Side-chain swaps in a minibinder against bacterial lumazine synthase

An extended stretch of protein chain is an awkward thing to grip: its backbone needs hydrogen-bond partners, while its mixed polar and greasy side chains need matching neighbors. The target, bacterial 6,7-dimethyl-8-ribityllumazine synthase, posed this problem at its N-terminal strand and the nearby loops and helices. All structures and binding outcomes here were computed, and none was tested by experiment.

Target sequence: MDQVSQINLPASRIAFIKAGWHGEIVTQCYDACRARFNENPDIAVEVTAFDVPGALEIPLMAQDLIETGQYDAVIASALIVDGGIYRHDFVSTAVIDGMMRVQLDTGVPIFSAVLTPHHFQESDAHRNFFHDHFKIKGREVADACAAMLQIRRTVVRAA

Starting binder, 84 residues: SRNLIVFTKGDTLYIHIKNGDEIVKEIEADLDELNEEEIDKLMEELERILSKIVPSVEELLKEIKKAVERMAKDYGDLVERLLR

This is the structural model for those sequences.
């Protein structure tokens, strides 16, 4: 007697927060990240994108999304550039420190693909470089997220 | 999407983990040898595999165990009827 039972496997739910400034570059990170998760045979992942106006909105959006209880991890991507006399290093520090605080306060990991280059110019060469570089960052952050989800499931679950 | 399929064919129980149509992992068990101890060993192996793939394994393992136990029982009942 041949019998069959089919069971759907639950997916890890990832919120991907994308800052709007230089959005065509940041979107390369998102697309590469999704593609990299789809290539990974060792984890089932479902990614949902959330757009925010700028990088300063990332920490609160991450906190809000985590507090819904719907996400196992957050990935955030932005390009924070030096505008000349502006203190972009303070903005960059505030965003990264905010994300760090949120993940430690909530216990939900946040993976950063927030780039803060010291030398960015509004030229085709720089835009093309960061366009391609954000694809690399997308693949890297997907791998880091997958790895940490698996590690934490063995370490935190046992505790 | 990922699925787990438990099925029997002859005297063999199969567990396939699939991504779409692609089989990513395959486990076989001999229904003639599948007692409670062997079912527990199978669940331990599945826990190791699935804990890397899915966010939570506890309810999933209960569901799989129920399917395996039912198929093992039905196989045993069939063999008993055929031997009469």
């Amino acid at each position: 007697m041949d019998q069959v039972s089919q069971i759907n496997l639950p997916a890890s739910r990832i919120a991907f927060i994308k800052a709007g400034w230089h959005g065509e570059i940041v979107t390369q990170c998102y697309d590469a990240c999704r593609a990299r998760f789809n290539e990974n045979p060792d984890i089932a992942v479902e990614v949902t994108a959330f757009d925010v106006p700028g990088a300063l909105e990332i920490p609160l959006m991450a906190q809000d999304l985590i507090e819904t209880g719907q996400y196992d991890a957050v990935i955030a991507s932005a390009l924070i550039v030096d505008g000349g006399i502006y203190r972009h290093d303070f903005v960059s520090t505030a965003v990264i420190d905010g994300m760090m605080r949120v993940q430690l306060d909530t216990g939900v990991p946040i993976f950063s693909a927030v780039l803060t280059p010291h030398h960015f110019q509004e030229s085709d060469a720089h835009r093309n470089f960061f366009h391609d570089h954000f694809k690399i960052k997308g693949r890297e952050v997907a791998d880091a997220c997958a790895a940490m989800l698996q590690i934490r499931r063995t370490v935190v679950r046992a505790a | 999407s990922r699925n787990l399929i438990v099925f029997t064919k002859g005297d063999t129980l199969y567990i396939h983990i699939k991504n779409g149509d692609e089989i990513v992992k395959e486990i076989e068990a001999d229904l003639d040898e599948l007692n409670e101890e062997e079912i527990d060993k199978l669940m331990e192996e599945l826990e190791r595999i699935l804990s890397k793939i899915v966010p939570s394994v506890e309810e999933l393992l209960k569901e799989i165990k129920k399917a395996v136990e039912r198929m093992a029982k039905d196989y045993g009942d069939l063999v008993e009827r055929l031997l009469r």

The binder began with its first strand paired to the target's and its helices alongside. A script chose the swaps, and each candidate was built on and compared with the running best. Swapped residues always belong to the binder.

The first candidate changed Ser51 to Thr and Ile53 to Phe, both in the first helix. Ser51 had grazed target Arg153 and Arg157, while Ile53 lay against target Asp42 and Ile43 and shared a backbone hydrogen bond with Ala44. The pair was predicted to strengthen binding and was kept. Thr51 settled against Arg157, and Phe53 additionally reached target Leu9 and Pro41. Either side chain may have helped by covering more surface.

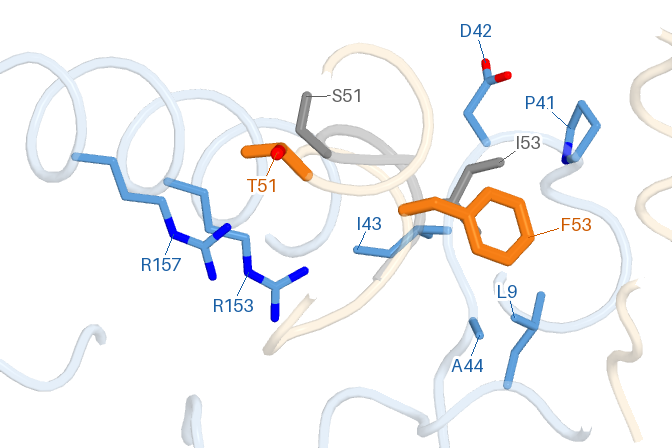
Ile53 to Phe and Ser51 to Thr near target Leu9, Ile43 and Arg157, with old side chains gray, new ones orange and target residues blue. Dashes in these pictures mark polar contacts in a single prediction; only those that persist from model to model count as bonds in the text.

In the first strand, Ile5 to Val came with Val6 to Ile. The old residues had respectively touched target Gln6 and paired with the backbone of target Ser5. This candidate was predicted to bind more tightly and became the running best. Both contacts persisted, and binder Thr51 now leaned on target Arg153, leaving no clear explanation at the swapped positions.

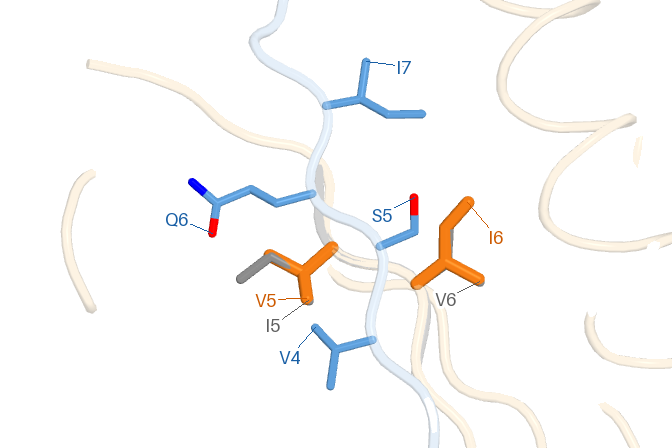
Val6 to Ile and Ile5 to Val beside target Val4, Ser5, Gln6 and Ile7.

Glu47 to Ser and Leu78 to Asp altered helical residues that had only brushed target Arg157 and Met1, respectively. Predicted binding weakened, and both were dropped. Asp78 hydrogen-bonded to the Met1 backbone, but Ser47 had no stable partner and binder Thr51 left Arg153. Removing a negative charge near the target's arginines may have contributed.

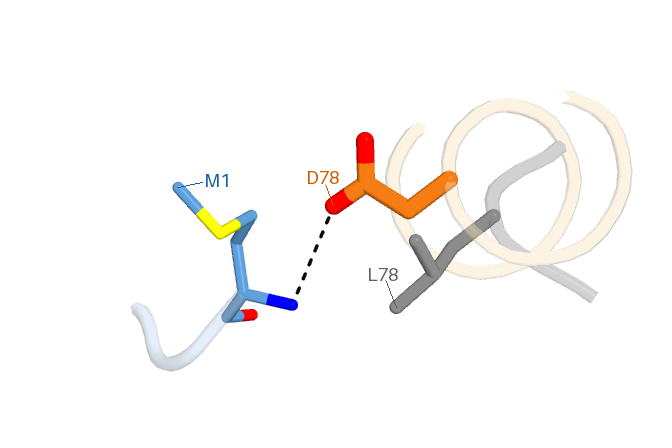
Leu78 to Asp beside target Met1.

Leu4 to Phe and Ile6 to Leu involved strand residues paired with the backbones of target Ile7 and Ser5; Leu4 also nestled against Ile7 and Leu9. The swaps were predicted to be deleterious and were discarded. Pairing survived, but Phe4 kept side-chain contact only with Leu9. The flat ring perhaps fitted less well, or Leu6 suited the strand less than a β-branched residue.

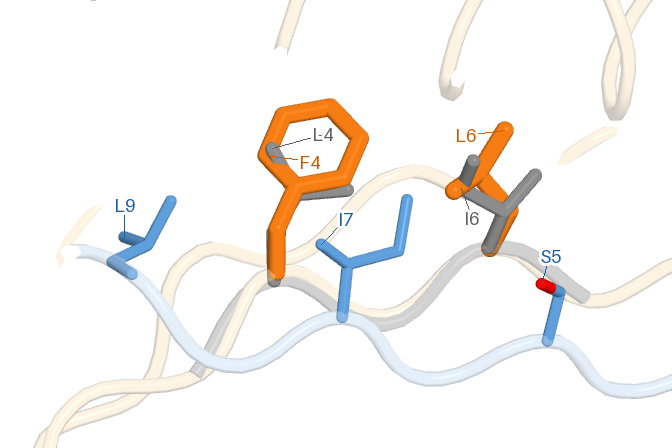
Leu4 to Phe and Ile6 to Leu with target Ser5, Ile7 and Leu9.

In the second helix, Ala67 to Ile accompanied Tyr75 to Leu. Ala67 had skimmed target Ser5, and Tyr75 had no lasting target contact. The predicted effect was neutral, so the running best stood. Ile67 reached Ser5 and Ile7 and Leu75 remained uninvolved, while binder Thr51 lost Arg153, possibly offsetting the gain.

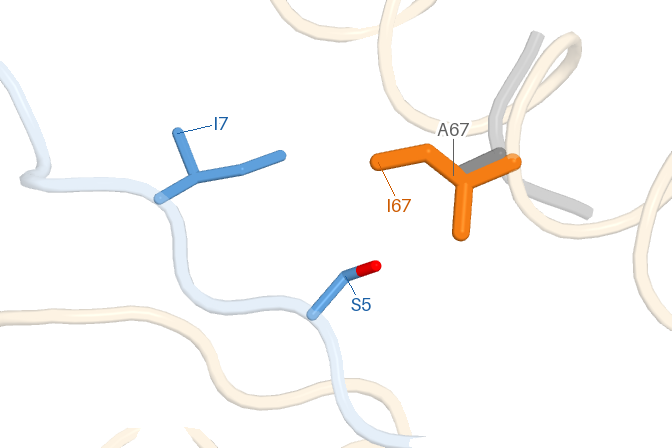
Ala67 to Ile near target Ser5 and Ile7.

Phe7 to His, Lys52 to Glu and Phe53 to Trp came together. Phe7 had rested on target Val4, Lys52 on Gln150 and Thr154, and Phe53 on Leu9 and the Asp42 to Ala44 stretch. This candidate was predicted to bind far more weakly and was set aside. His7 retained Val4, and Glu52 lost Thr154. Trp53 added hydrogen bonds to the target backbone at Pro41 and Asp42 but stopped packing against Ala44. Its bulk may have disturbed the fit, though the other swaps could share the blame.

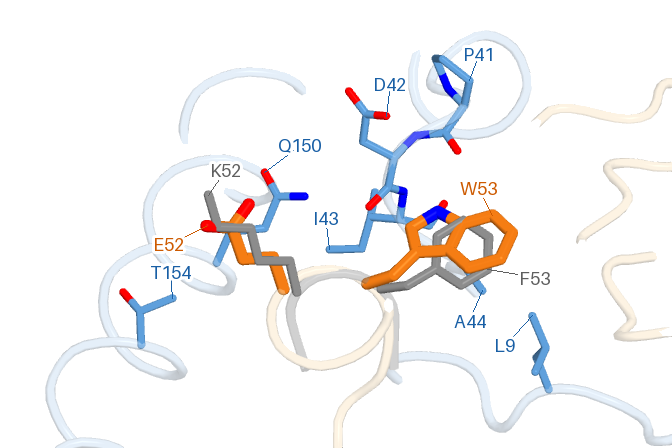
Phe53 to Trp and Lys52 to Glu with target Leu9, Pro41, Asp42, Ala44, Gln150 and Thr154.

Another candidate combined Arg2 to Met, Phe53 to Ile and Ala67 to Val. Arg2, in the first strand, had touched target Leu9 and Ala44 and hydrogen-bonded to the backbone at Asn38, Asn40 and Ile43. Phe53 and Ala67 sat as before. The combination was predicted to be beneficial and was carried forward. Met2 gave up those loop-side hydrogen bonds but kept Ala44 and its strand pairing with Leu9. Ile53 covered less than Phe, and Val67 still only grazed Ser5. Binder Leu50 and Val54 closed onto Leu9, suggesting a better nonpolar cluster there.

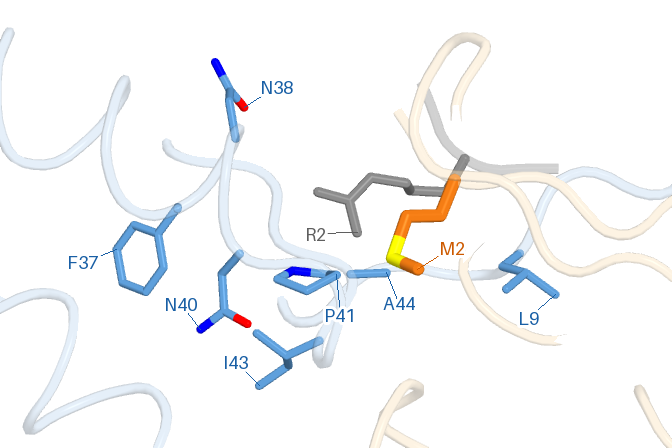
Arg2 to Met with target Leu9, Asn38, Asn40, Ile43 and Ala44.

Thr8 to Gln and Met71 to Ser followed. Strand residue Thr8 had hydrogen-bonded to the backbone of target Gln3, and helical Met71 had covered Gln3, Val4 and Ser5. Predicted binding was essentially unchanged, and neither was adopted. Gln8 paired with target Asp2 instead, Ser71 made little contact, and binder Phe7 shifted from Val4 to Met1. This end of the interface seemed able to rearrange cheaply.

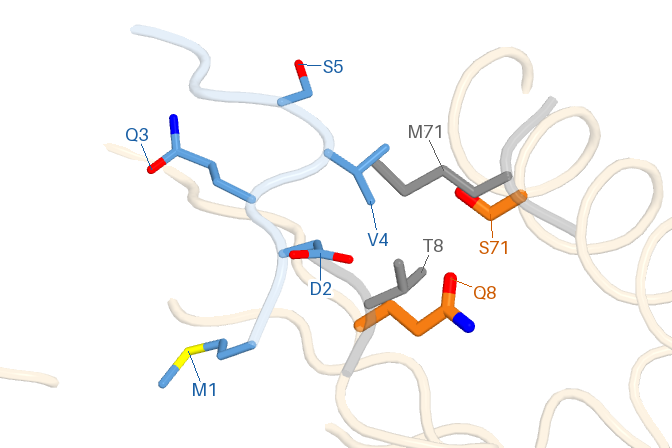
Thr8 to Gln and Met71 to Ser along target Met1 through Ser5.

Pro55 to Ile was paired with Val67 to Arg. Pro55, in the loop between the helices, had lain against target Pro10, Ala11 and Ser12, while Val67 was just within reach of Ser5. The pair was predicted to weaken binding and was dropped. Ile55 lost Ser12 but gained target Asp72, Arg153 and a backbone bond to Pro10; Arg67 hydrogen-bonded to Ser5 and Gln6. These additions may not have repaid the loss of proline's rigidity.

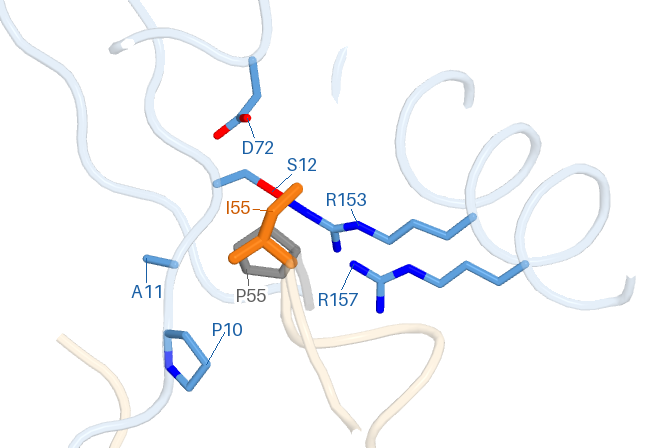
Pro55 to Ile with target Pro10, Ala11, Ser12, Asp72 and Arg153.

Lys52 to Asn and Ile53 to Trp replaced residues whose backbones had bonded to target Gln150 and Ala44, with Ile53 also touching Ile43. A large loss of binding was predicted, and the running best stayed. Asn52 added a hydrogen bond to target Thr154, but Trp53 touched only Asp42, losing Ile43 and the Ala44 bond. Tryptophan again looked too bulky, although it was never tried without a swap at position 52.

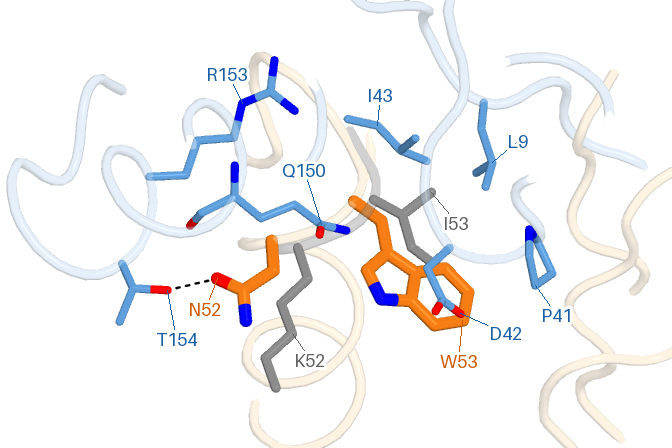
Ile53 to Trp and Lys52 to Asn with target Asp42, Ile43, Gln150 and Thr154.

Asn19 to Lys, in the second strand, came with Lys52 to Pro. Asn19 had hydrogen-bonded to the backbone of target Asn38, and the Lys52 backbone to Gln150. Tighter binding was predicted, making this the running best. Lys19 reached the target backbone at Phe37, Asn40 and Ile43, where its ammonium group could satisfy carbonyls at a helix end. Pro52 fitted against target Gln150 and Thr154 and bonded through its backbone to Arg153. Either could account for the gain.

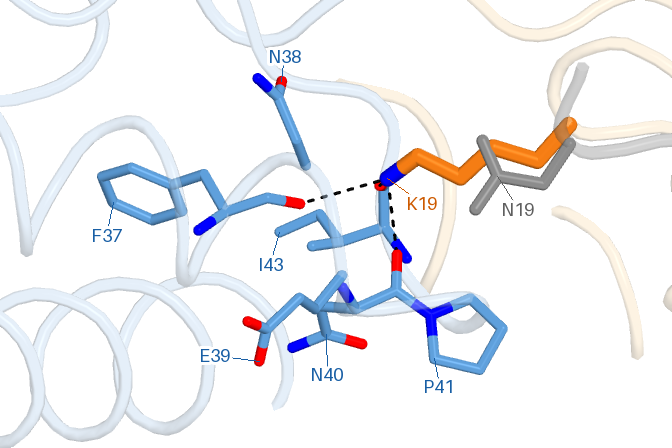
Asn19 to Lys with target Phe37, Asn38, Asn40 and Ile43.

Phe7 to Tyr and Pro55 to Leu changed the residues resting on target Val4 and on Pro10 through Ser12. The candidate was predicted to bind more weakly and was not kept. Tyr7 still touched Val4, while Leu55 gained target Asp72 and backbone bonds to Pro10 and Arg157 but left Ala11 and Ser12. As with isoleucine, the loop may have missed proline's compact, rigid shape.

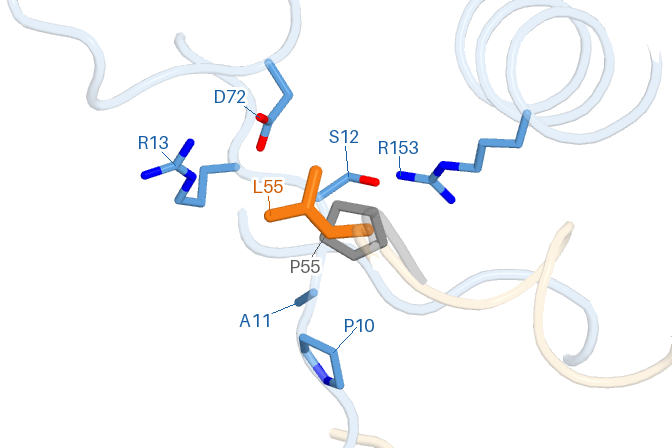
Pro55 to Leu with target Pro10, Ala11, Ser12 and Asp72.

Met2 to Leu and Thr51 to Arg altered contacts with target Leu9 and Ala44, and with Arg153 and Thr154, respectively. They were predicted to be deleterious and were discarded. Leu2 added target Ile43, but binder Ile53 lost both Ile43 and its Ala44 backbone bond, as though displaced. Arg51 lost Thr154 and put a positive charge beside Arg153, another plausible cost.

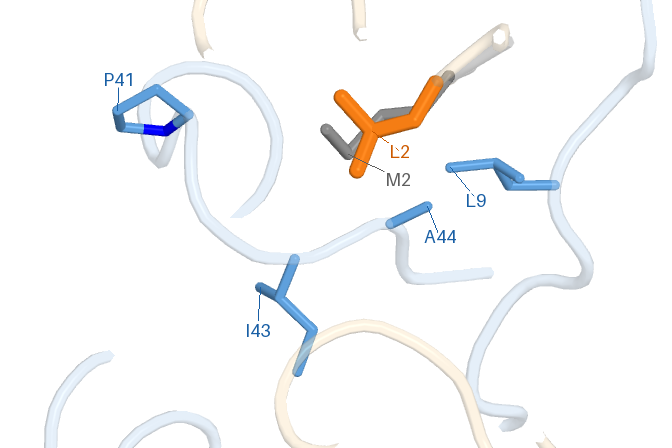
Met2 to Leu with target Leu9, Pro41, Ile43 and Ala44.

Asn3 to Tyr and Lys19 to Gly replaced a strand residue touching target Gln6 and the lysine bonded to Phe37, Asn40 and Ile43. Binding was predicted to weaken, so neither was retained. Tyr3 kept Gln6, whereas Gly19 made no lasting contact. Losing the lysine's hydrogen bonds was the likelier cause, and glycine may also have loosened the strand.

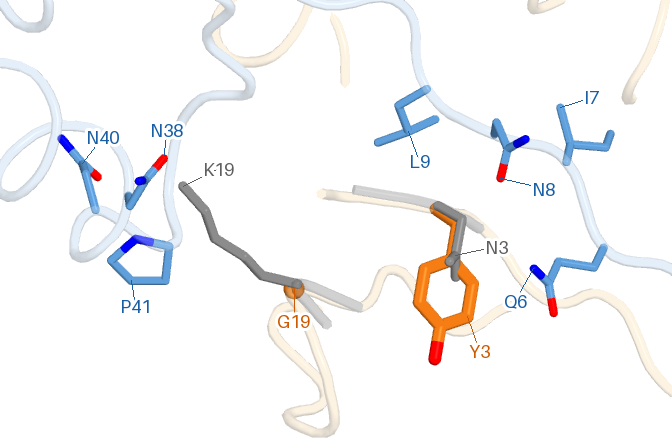
Lys19 to Gly and Asn3 to Tyr with target Gln6, Asn38 and Asn40.

Phe7 to Pro, Ile27 to Val and Leu78 to Tyr were tried together. Phe7 had touched target Val4 and Leu78 target Met1, while Ile27, in the third strand, had no regular target partner. The set was predicted to be neutral and was left behind. Pro7 only brushed Gln3 and Val4, Val27 stayed uninvolved, and Tyr78 kept Met1. The aromatic ring at position 7 appeared dispensable.

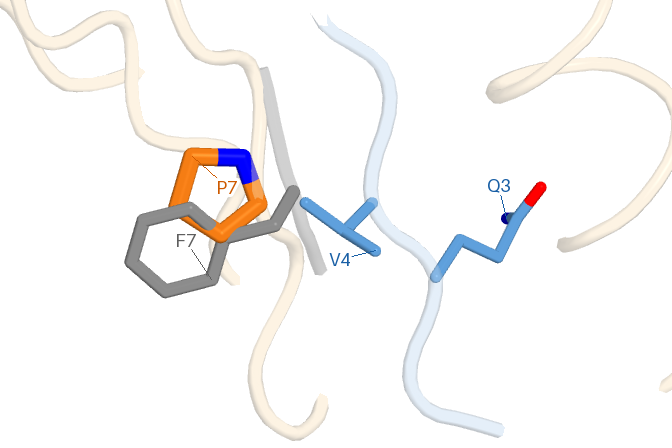
Phe7 to Pro beside target Gln3 and Val4.

Met2 to Arg and Val67 to Tyr changed the residue on target Leu9 and Ala44 and the one skimming Ser5. This candidate was predicted to bind more weakly and was not adopted. Tyr67 lay against target Ser5 and Ile7. Arg2 bonded to the backbone at Asn40 and Ile43, while binder Lys19 lost its Phe37 bond and its packing against Asn38 and Asn40. The two positive side chains may have competed for the same loop.

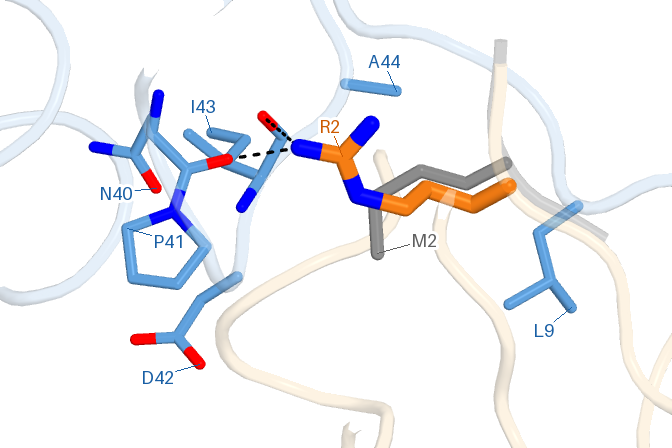
Met2 to Arg with target Leu9, Asn40, Ile43 and Ala44.

The overall best was therefore the candidate that introduced Lys19 and Pro52, which also carried Met2, Val5, Ile6, Thr51 and Val67. It was predicted to bind far more tightly than the start, with a confidently modelled interface.

Final binder: SMNLVIFTKGDTLYIHIKKGDEIVKEIEADLDELNEEEIDKLMEELERILTPIVPSVEELLKEIKKVVERMAKDYGDLVERLLR

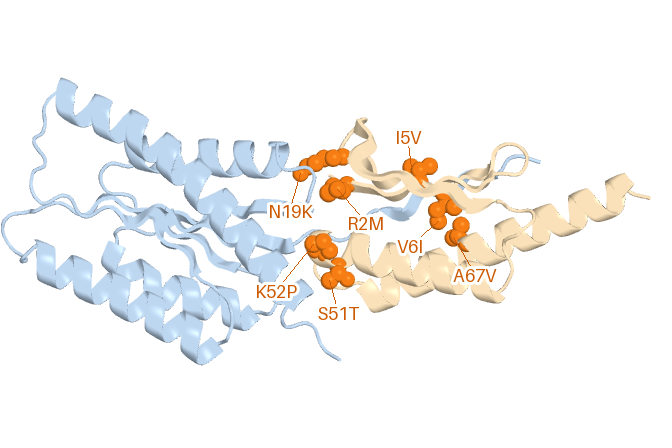
The final complex, with the target pale blue, the binder pale orange and side chains that differ from the start as orange spheres.

The predictions favored a binder strand pairing through positions 2, 4, 6 and 8 with target Leu9, Ile7, Ser5 and Gln3, and a nonpolar cluster of binder Met2, Leu4, Leu50, Val54 and Leu60 around Leu9. They favored Lys19 reaching the target backbone near Asn40, compact Thr51 and Pro52 against the target's C-terminal helix, Ile or Phe at 53 with its Ala44 backbone bond intact, and Pro55 against target Pro10 through Ser12. Binder positions 7, 8 and 71 looked tolerant. Since swaps always came in groups, the cautions remained inferences: the predictions disfavored Trp at 53, Ile or Leu at 55, Phe at 4, Gly at 19, Arg at 51, Arg or Tyr at 67, and Arg2 alongside Lys19.